A proline in a surface loop, with an arginine and a phenylalanine close by, lay at the centre of the binding site. The target was a polymerase beta nucleotidyltransferase domain-containing protein from Pseudomonadota, and the design was a 94-residue minibinder that met this loop with its first and third helices. All structures and outcomes here were computed, and none was tested by experiment.

Target sequence: MQRIDPRDREEIVRILAPLAQRHQAIVYLFGSRARGDARRTSDIDLAVRAAMPIPADTLAEAKQALEDSRVPFRVDLVDYETAASELRQAIDAEGVAWIG

Starting binder sequence: SRAELRRIAARIAEAYREVLRPVLDFFRDVLENQPGLPEAEIARQAREIYNEGAREVLRRFGGEPPEVVERVRRRRAEVFDAQLESFLEYIRQQ

Predicted complex (target, then binder):
Amino acid sequence: MQRIDPRDREEIVRILAPLAQRHQAIVYLFGSRARGDARRTSDIDLAVRAAMPIPADTLAEAKQALEDSRVPFRVDLVDYETAASELRQAIDAEGVAWIG
Amino acid sequence: SRAELRRIAARIAEAYREVLRPVLDFFRDVLENQPGLPEAEIARQAREIYNEGAREVLRRFGGEPPEVVERVRRRRAEVFDAQLESFLEYIRQQ
Repeated sequence: MQRIDPRDREEIVRILAPLAQRHQAIVYLFGSRARGDARRTSDIDLAVRAAMPIPADTLAEAKQALEDSRVPFRVDLVDYETAASELRQAIDAEGVAWIG
Repeated sequence: SRAELRRIAARIAEAYREVLRPVLDFFRDVLENQPGLPEAEIARQAREIYNEGAREVLRRFGGEPPEVVERVRRRRAEVFDAQLESFLEYIRQQ
């Protein structure tokens, strides 16, 4: 059901795995690609969830690494613990764990 | 100092990330509106978009140390090349 090239998923997981391990975090795909209603051109929406918010510098470095990757689509990364309630509800309802 | 040079390099790298965004928009346009566009034309147009933005970055940062500017330019070109090749491979598998 996920509309993501396996190689793009593998690249994203490689980039985010150290952050997820260090912070005991779960990484979710959410949004239209998780729901299965995405066009191939939709942004890739990712959320990271840990017991505590991810430090801002760490999150910014992860966003930069994703932008610098071979993935030829826009990738958004949000912190679940600092997200607005509507966004959290979307992640809770449709999130698919990729790490953790 | 090394810290100052790292800060300069980071600012230049961020400017190149902004250059890549129109390239990603072009890739989206190809998939949505130009499915028959030949790979050579995709590569040509993507490079034209990137090179136009890259020229502006070089102009904007023309007063910075040349070795830092050139090192960042080279690394960002590698990122662009990798993204273009990834997109072309994606197209080939359709």

The proline was target P72. Every mutation was made in the binder, on the best design so far, and was carried forward only if it improved the prediction.

## Mutant 1: F87W

Binder F87, in helix 3, rested against target P72. With tryptophan in its place, predicted affinity was far lower than that of the starting design. The mutant could not be placed on the target with confidence, perhaps because the larger indole did not fit beside the proline. F87 stayed.

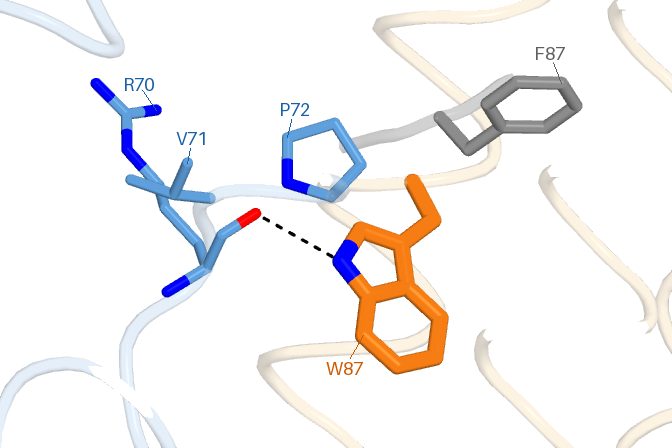
F87W is shown with target R70, V71 and P72, with the old side chain in gray, the new one in orange and target residues in blue. These views use one predicted model apiece and draw its polar contacts as dashes; a bond that most other predictions lack is treated as absent in the text.

## Mutant 2: D25N

Binder D25, in helix 1, formed a salt bridge with target R74. Changing it to asparagine left predicted affinity about the same. The neutral amide hydrogen-bonded to that arginine, suggesting that a polar partner sufficed without a charge. D25 was kept.

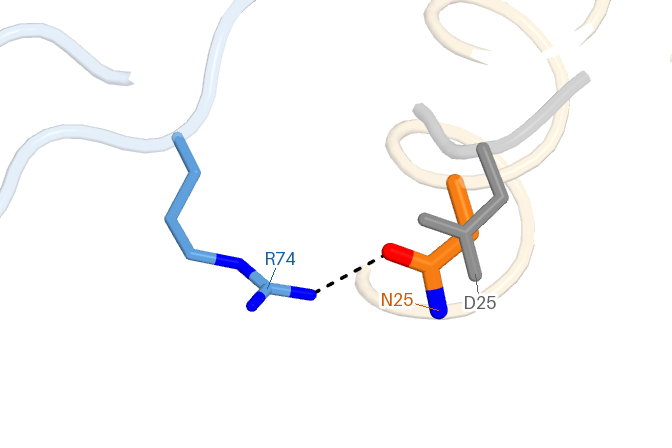
D25N is shown beside target R74.

## Mutant 3: F27R

Binder F27 lay against target P72 from helix 1. For an arginine here, the predicted outcome was a loss of affinity. R27 hydrogen-bonded to the proline's backbone, while binder L24 lost contact with the proline. The polar bond probably could not replace an aromatic face against the proline ring, and F27 remained.

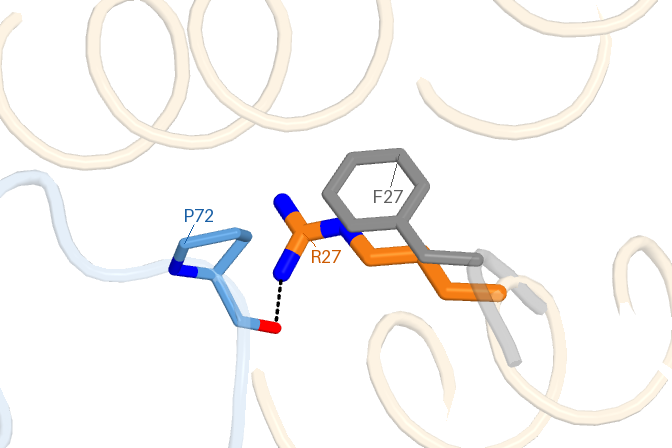
F27R is shown beside target P72.

## Mutant 4: R17E

Binder R17, in helix 1, leaned on target Q64 and E67 and formed a salt bridge with target D68. The charge-reversed mutant came out behind in predicted affinity. E17 still touched target E67, but the salt bridge was gone and acid now faced acid. Repulsion from this acidic stretch of target helix was a likely cause, and R17 stayed.

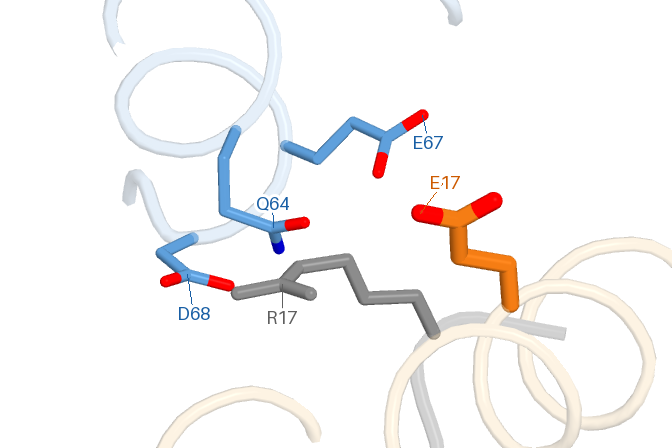
R17E is shown with target Q64, E67 and D68.

## Mutant 5: R28Q

Binder R28, in helix 1, touched target T41 and sat near the like charge of target R74. With glutamine there, predicted affinity was higher. Q28 kept the threonine contact without the positive charge, which may have relieved repulsion in this design. R28Q was carried forward.

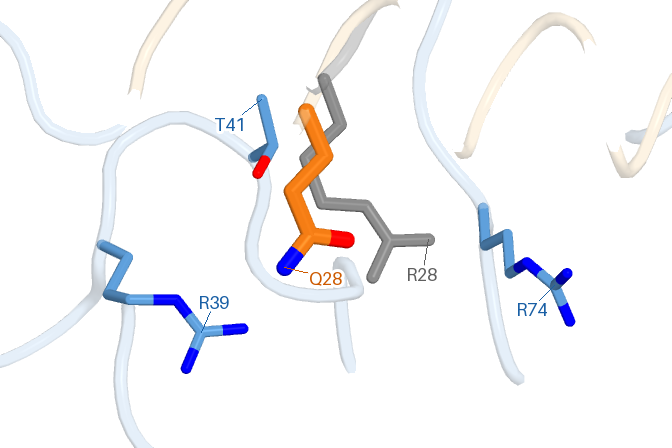
R28Q is shown with target R39, T41 and R74.

## Mutant 6: Q93Y

Binder Q93, at the end of helix 3, only grazed target D5. The tyrosine mutant roughly retained the predicted affinity of the best design so far. Its ring found no lasting partner on the target, so the extra bulk apparently added nothing, and it was not kept.

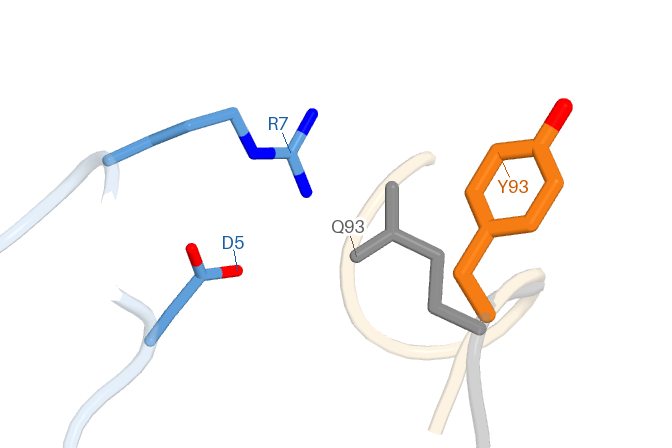
Q93Y is shown with target D5 and R7.

## Mutant 7: Q93R

The same glutamine, with its faint contact to target D5, was next changed to arginine. The prediction was a gain of affinity. R93 formed a salt bridge with target D5, although it also approached the positive target R7. The attraction plausibly outweighed the repulsion, and Q93R joined R28Q in the best design so far.

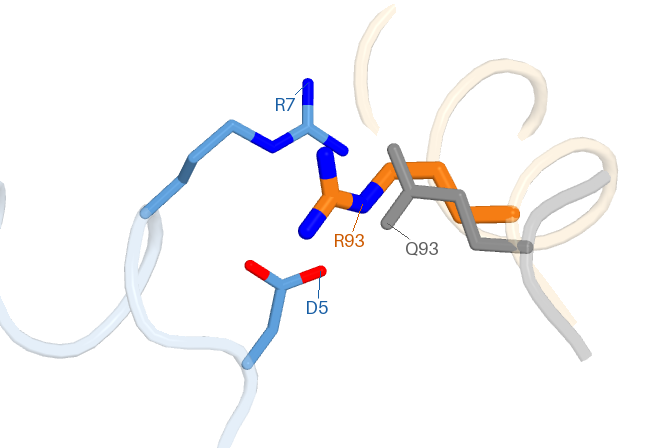
Q93R is shown with target D5 and R7.

## Mutant 8: S86N

Binder S86, in helix 3, hydrogen-bonded to the backbone of target R70 and nestled against that residue and target P72. The asparagine mutant fell far behind in predicted affinity. N86 kept the backbone bond and added one to target D8, but no longer packed against target R70. Binder E89 also lost its salt bridge to that arginine, and binder R21 came near the like charge of target R74. The larger side chain may have disturbed a close fit, which an extra hydrogen bond could not offset. S86 stayed.

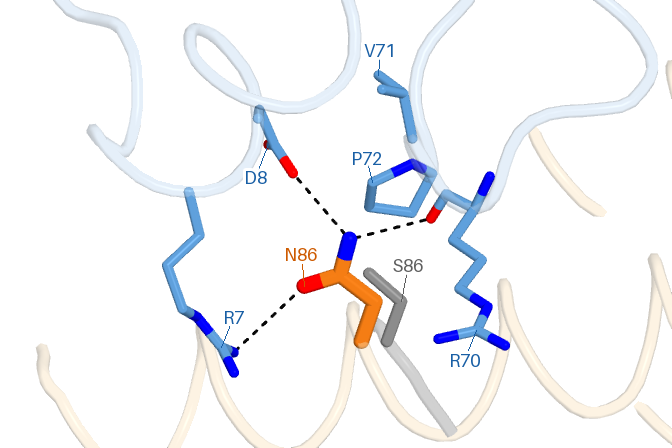
S86N is shown with target R7, D8, R70, V71 and P72.

## Mutant 9: F27M

Methionine replaced binder F27, whose ring lay on target P72. Predicted affinity was lower than for the best design so far. M27 made no consistent contact with the target, and binder L24 lost touch with target R74. Together with F27R, this suggested that the position needed the flat ring, and that a flexible hydrophobic chain was not enough. F27 was retained.

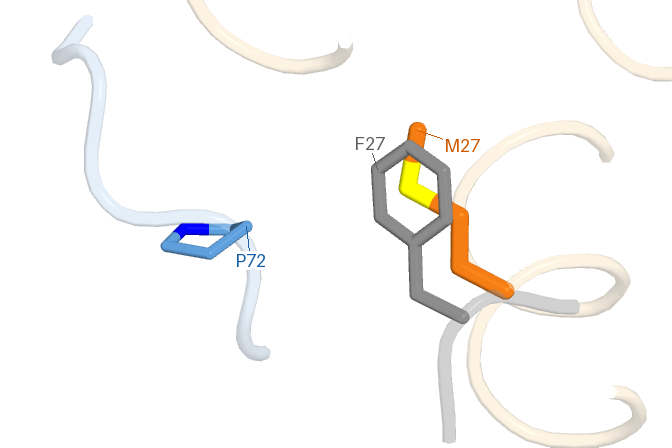
F27M is shown beside target P72.

## Mutant 10: Q28R

Binder Q28, which now touched target T41 and hydrogen-bonded to its backbone, was changed back to arginine. Predicted affinity held about level. R28 kept those contacts and formed a salt bridge with target D43, while binder E32 gained one with target R39.

The reversal thus did not undo the earlier gain. In this design, which also carried Q93R, the arginine found an acidic partner, so its cost may have depended on where it settled. Q28 remained.

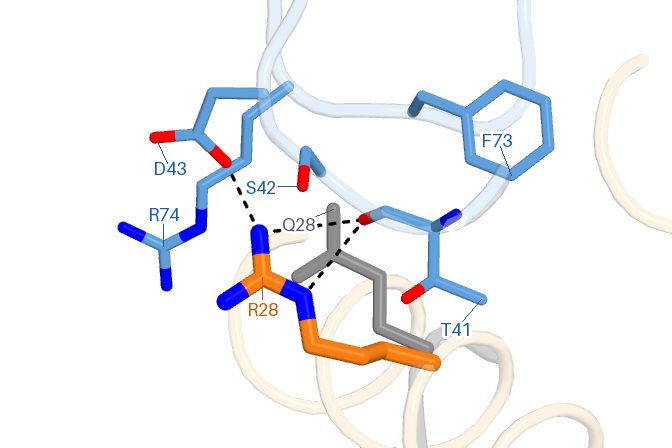
Q28R is shown with target T41, S42, D43, F73 and R74.

## Mutant 11: R76Q

Binder R76, in helix 3, formed a salt bridge with target D68. For glutamine, essentially no change in affinity was predicted. Q76 scarcely reached the aspartate, implying that the salt bridge had contributed little, as is common when water competes for both charges. The mutation was not kept.

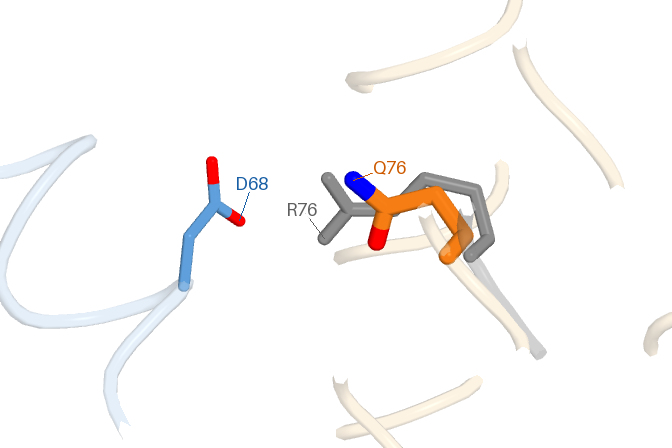
R76Q is shown beside target D68.

## Mutant 12: E89D

Binder E89, in helix 3, formed salt bridges with target R7 and R70. The shorter aspartate came out about even in predicted affinity. It held on to target R7 alone, so the bridge to target R70 seemed dispensable, and its loss was unlikely to explain S86N by itself. E89 stayed.

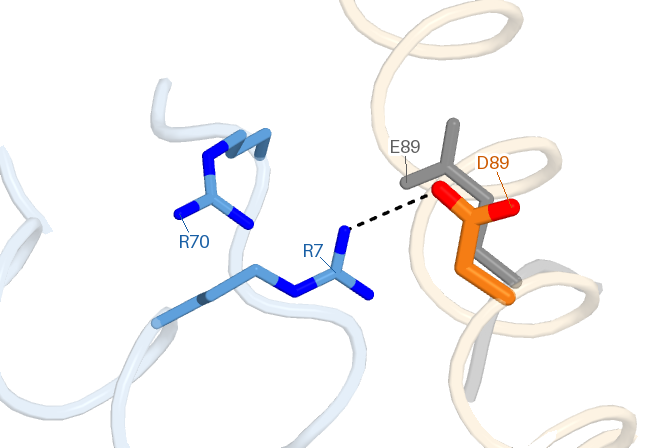
E89D is shown with target R7 and R70.

## Mutant 13: Q83L

Binder Q83, in helix 3, hydrogen-bonded to the backbone of target E67 and S69 and lay against target R70. With leucine, predicted affinity was far lower, and no reliable bound arrangement emerged. A leucine side chain cannot form hydrogen bonds, so the mutation probably removed an anchor that positioned the helix on the target loop. Q83 was kept.

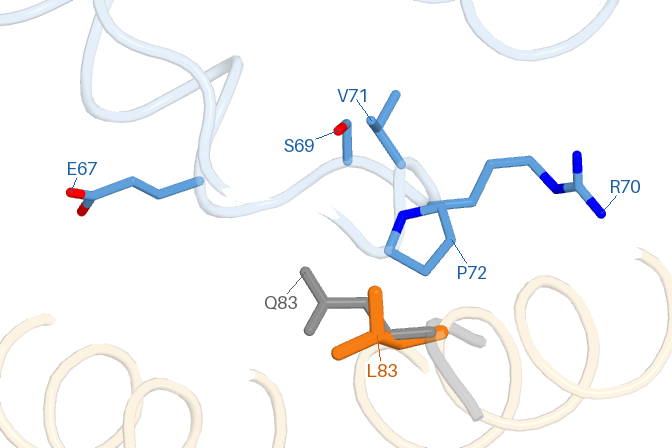
Q83L is shown with target E67, S69, R70, V71 and P72.

## Mutant 14: A82Y

Binder A82, in helix 3, just brushed target R70. Changing it to tyrosine sharply diminished predicted affinity. Y82 packed against target S69 and R70, so the contacts alone did not explain the loss. One possibility was that the ring crowded the loop where the helix ran close. A82 remained.

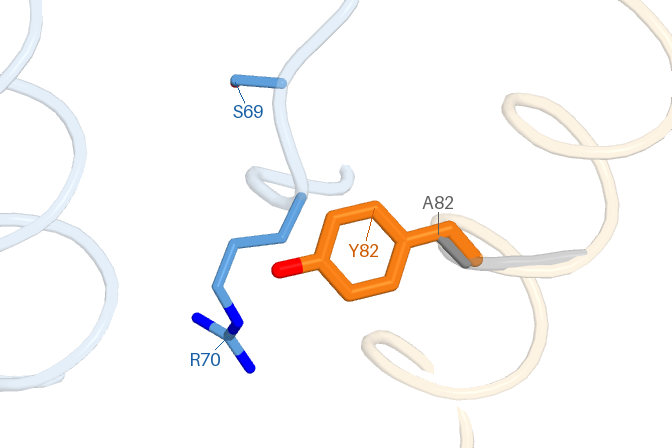
A82Y is shown with target S69 and R70.

## Mutant 15: R76Y

Binder R76, still paired with target D68, was changed to tyrosine. The predicted outcome was a gain of affinity. Y76 both hydrogen-bonded to the aspartate and lay against it. Neighbouring binder R75 took over the salt bridge, and binder L24 gained contact with target F73. Since glutamine had removed the same charge without benefit, the gain likely came from the ring, its hydroxyl or these accompanying shifts. R76Y was carried forward.

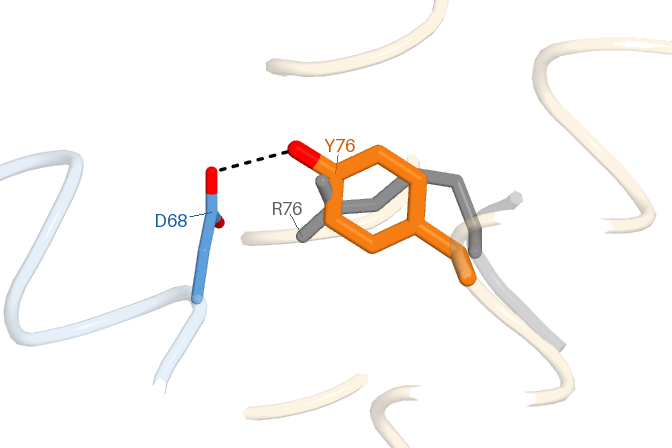
R76Y is shown beside target D68.

## Mutant 16: L24K

Binder L24, in helix 1, lay across target P72, F73 and R74. Set against the best design so far, the lysine mutant came out about even in predicted affinity. K24 touched the same residues, presumably through the hydrocarbon part of its side chain, although binder A82 lost contact with target R70. L24 stayed.

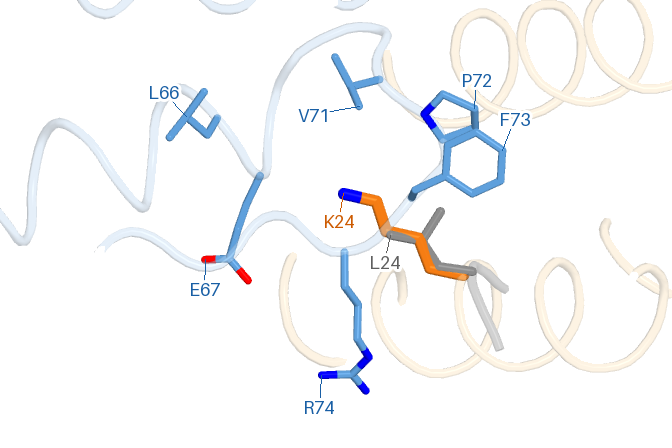
L24K is shown with target L66, E67, V71, P72, F73 and R74.

## Mutant 17: R93D

Binder R93 by now rested against target R7 despite their like charges, and no longer bridged to target D5. With aspartate there, predicted affinity was about the same. D93 formed a salt bridge with target R7 but sat near the negative target D5. This mixed patch apparently offered either charge both a partner and a penalty, which cautioned against crediting the Q93R gain to one fixed salt bridge. R93 was kept.

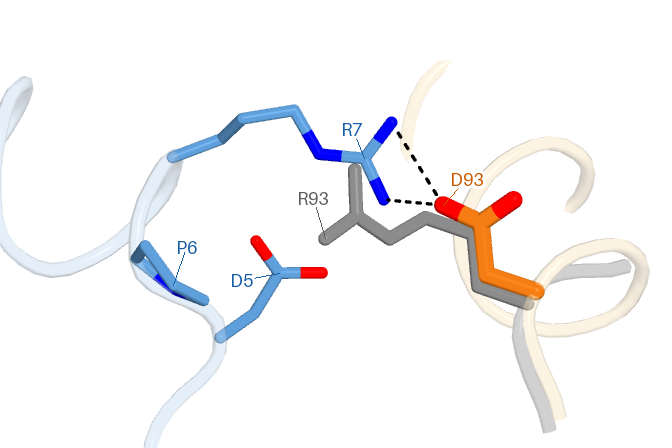
R93D is shown with target D5, P6 and R7.

## Mutant 18: L24V

Binder L24, against target P72, F73 and R74, was shortened to valine. Predicted affinity was roughly retained. V24 reached the same residues, and binder E14 no longer sat near the like charge of target E67. As with lysine, the exact shape of the side chain seemed to matter little. L24 remained.

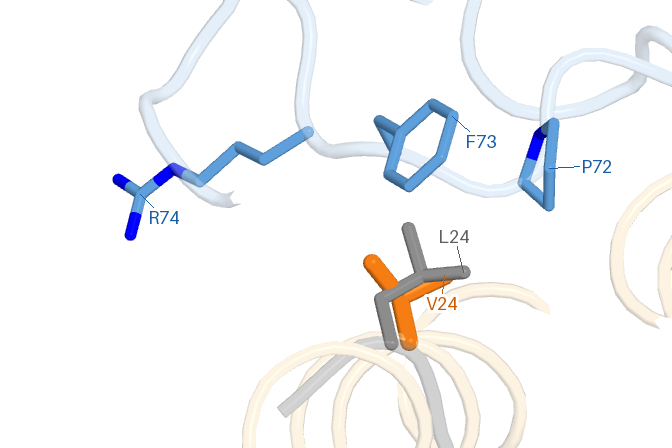
L24V is shown with target P72, F73 and R74.

## The final design

The best design overall was mutant 15, which carried R28Q+R76Y+Q93R. Its predicted affinity was far higher than that of the starting design, and its interface was modelled with confidence.

Final binder sequence: SRAELRRIAARIAEAYREVLRPVLDFFQDVLENQPGLPEAEIARQAREIYNEGAREVLRRFGGEPPEVVERVRRRYAEVFDAQLESFLEYIRRQ

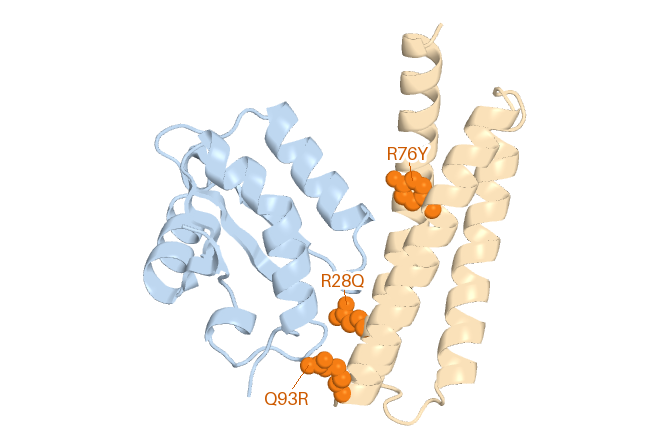
The final complex is shown with the target in pale blue, the binder in pale orange and the side chains of R28Q+R76Y+Q93R as orange spheres.

## What the target wanted

The predictions favored a close fit around the target loop from S69 to R74. Binder F27 and F87 supplied phenyl rings against target P72, while the amide of binder Q83 and the small hydroxyl side chain of binder S86 bonded to the target backbone. Facing the acidic target E67 and D68, the predictions preferred a positive side chain at binder position 17 and tyrosine at 76.

Other binder positions were more forgiving. Position 24 accepted leucine, valine or lysine, 25 an acid or its amide, and 89 either acid. Glutamine at 28 did at least as well as arginine, and either charge served at 93.

The changes to avoid in the binder, according to the predictions, were added bulk at 82, 86 or 87, a nonpolar replacement at 83, loss of the aromatic ring at 27, and an acid at 17.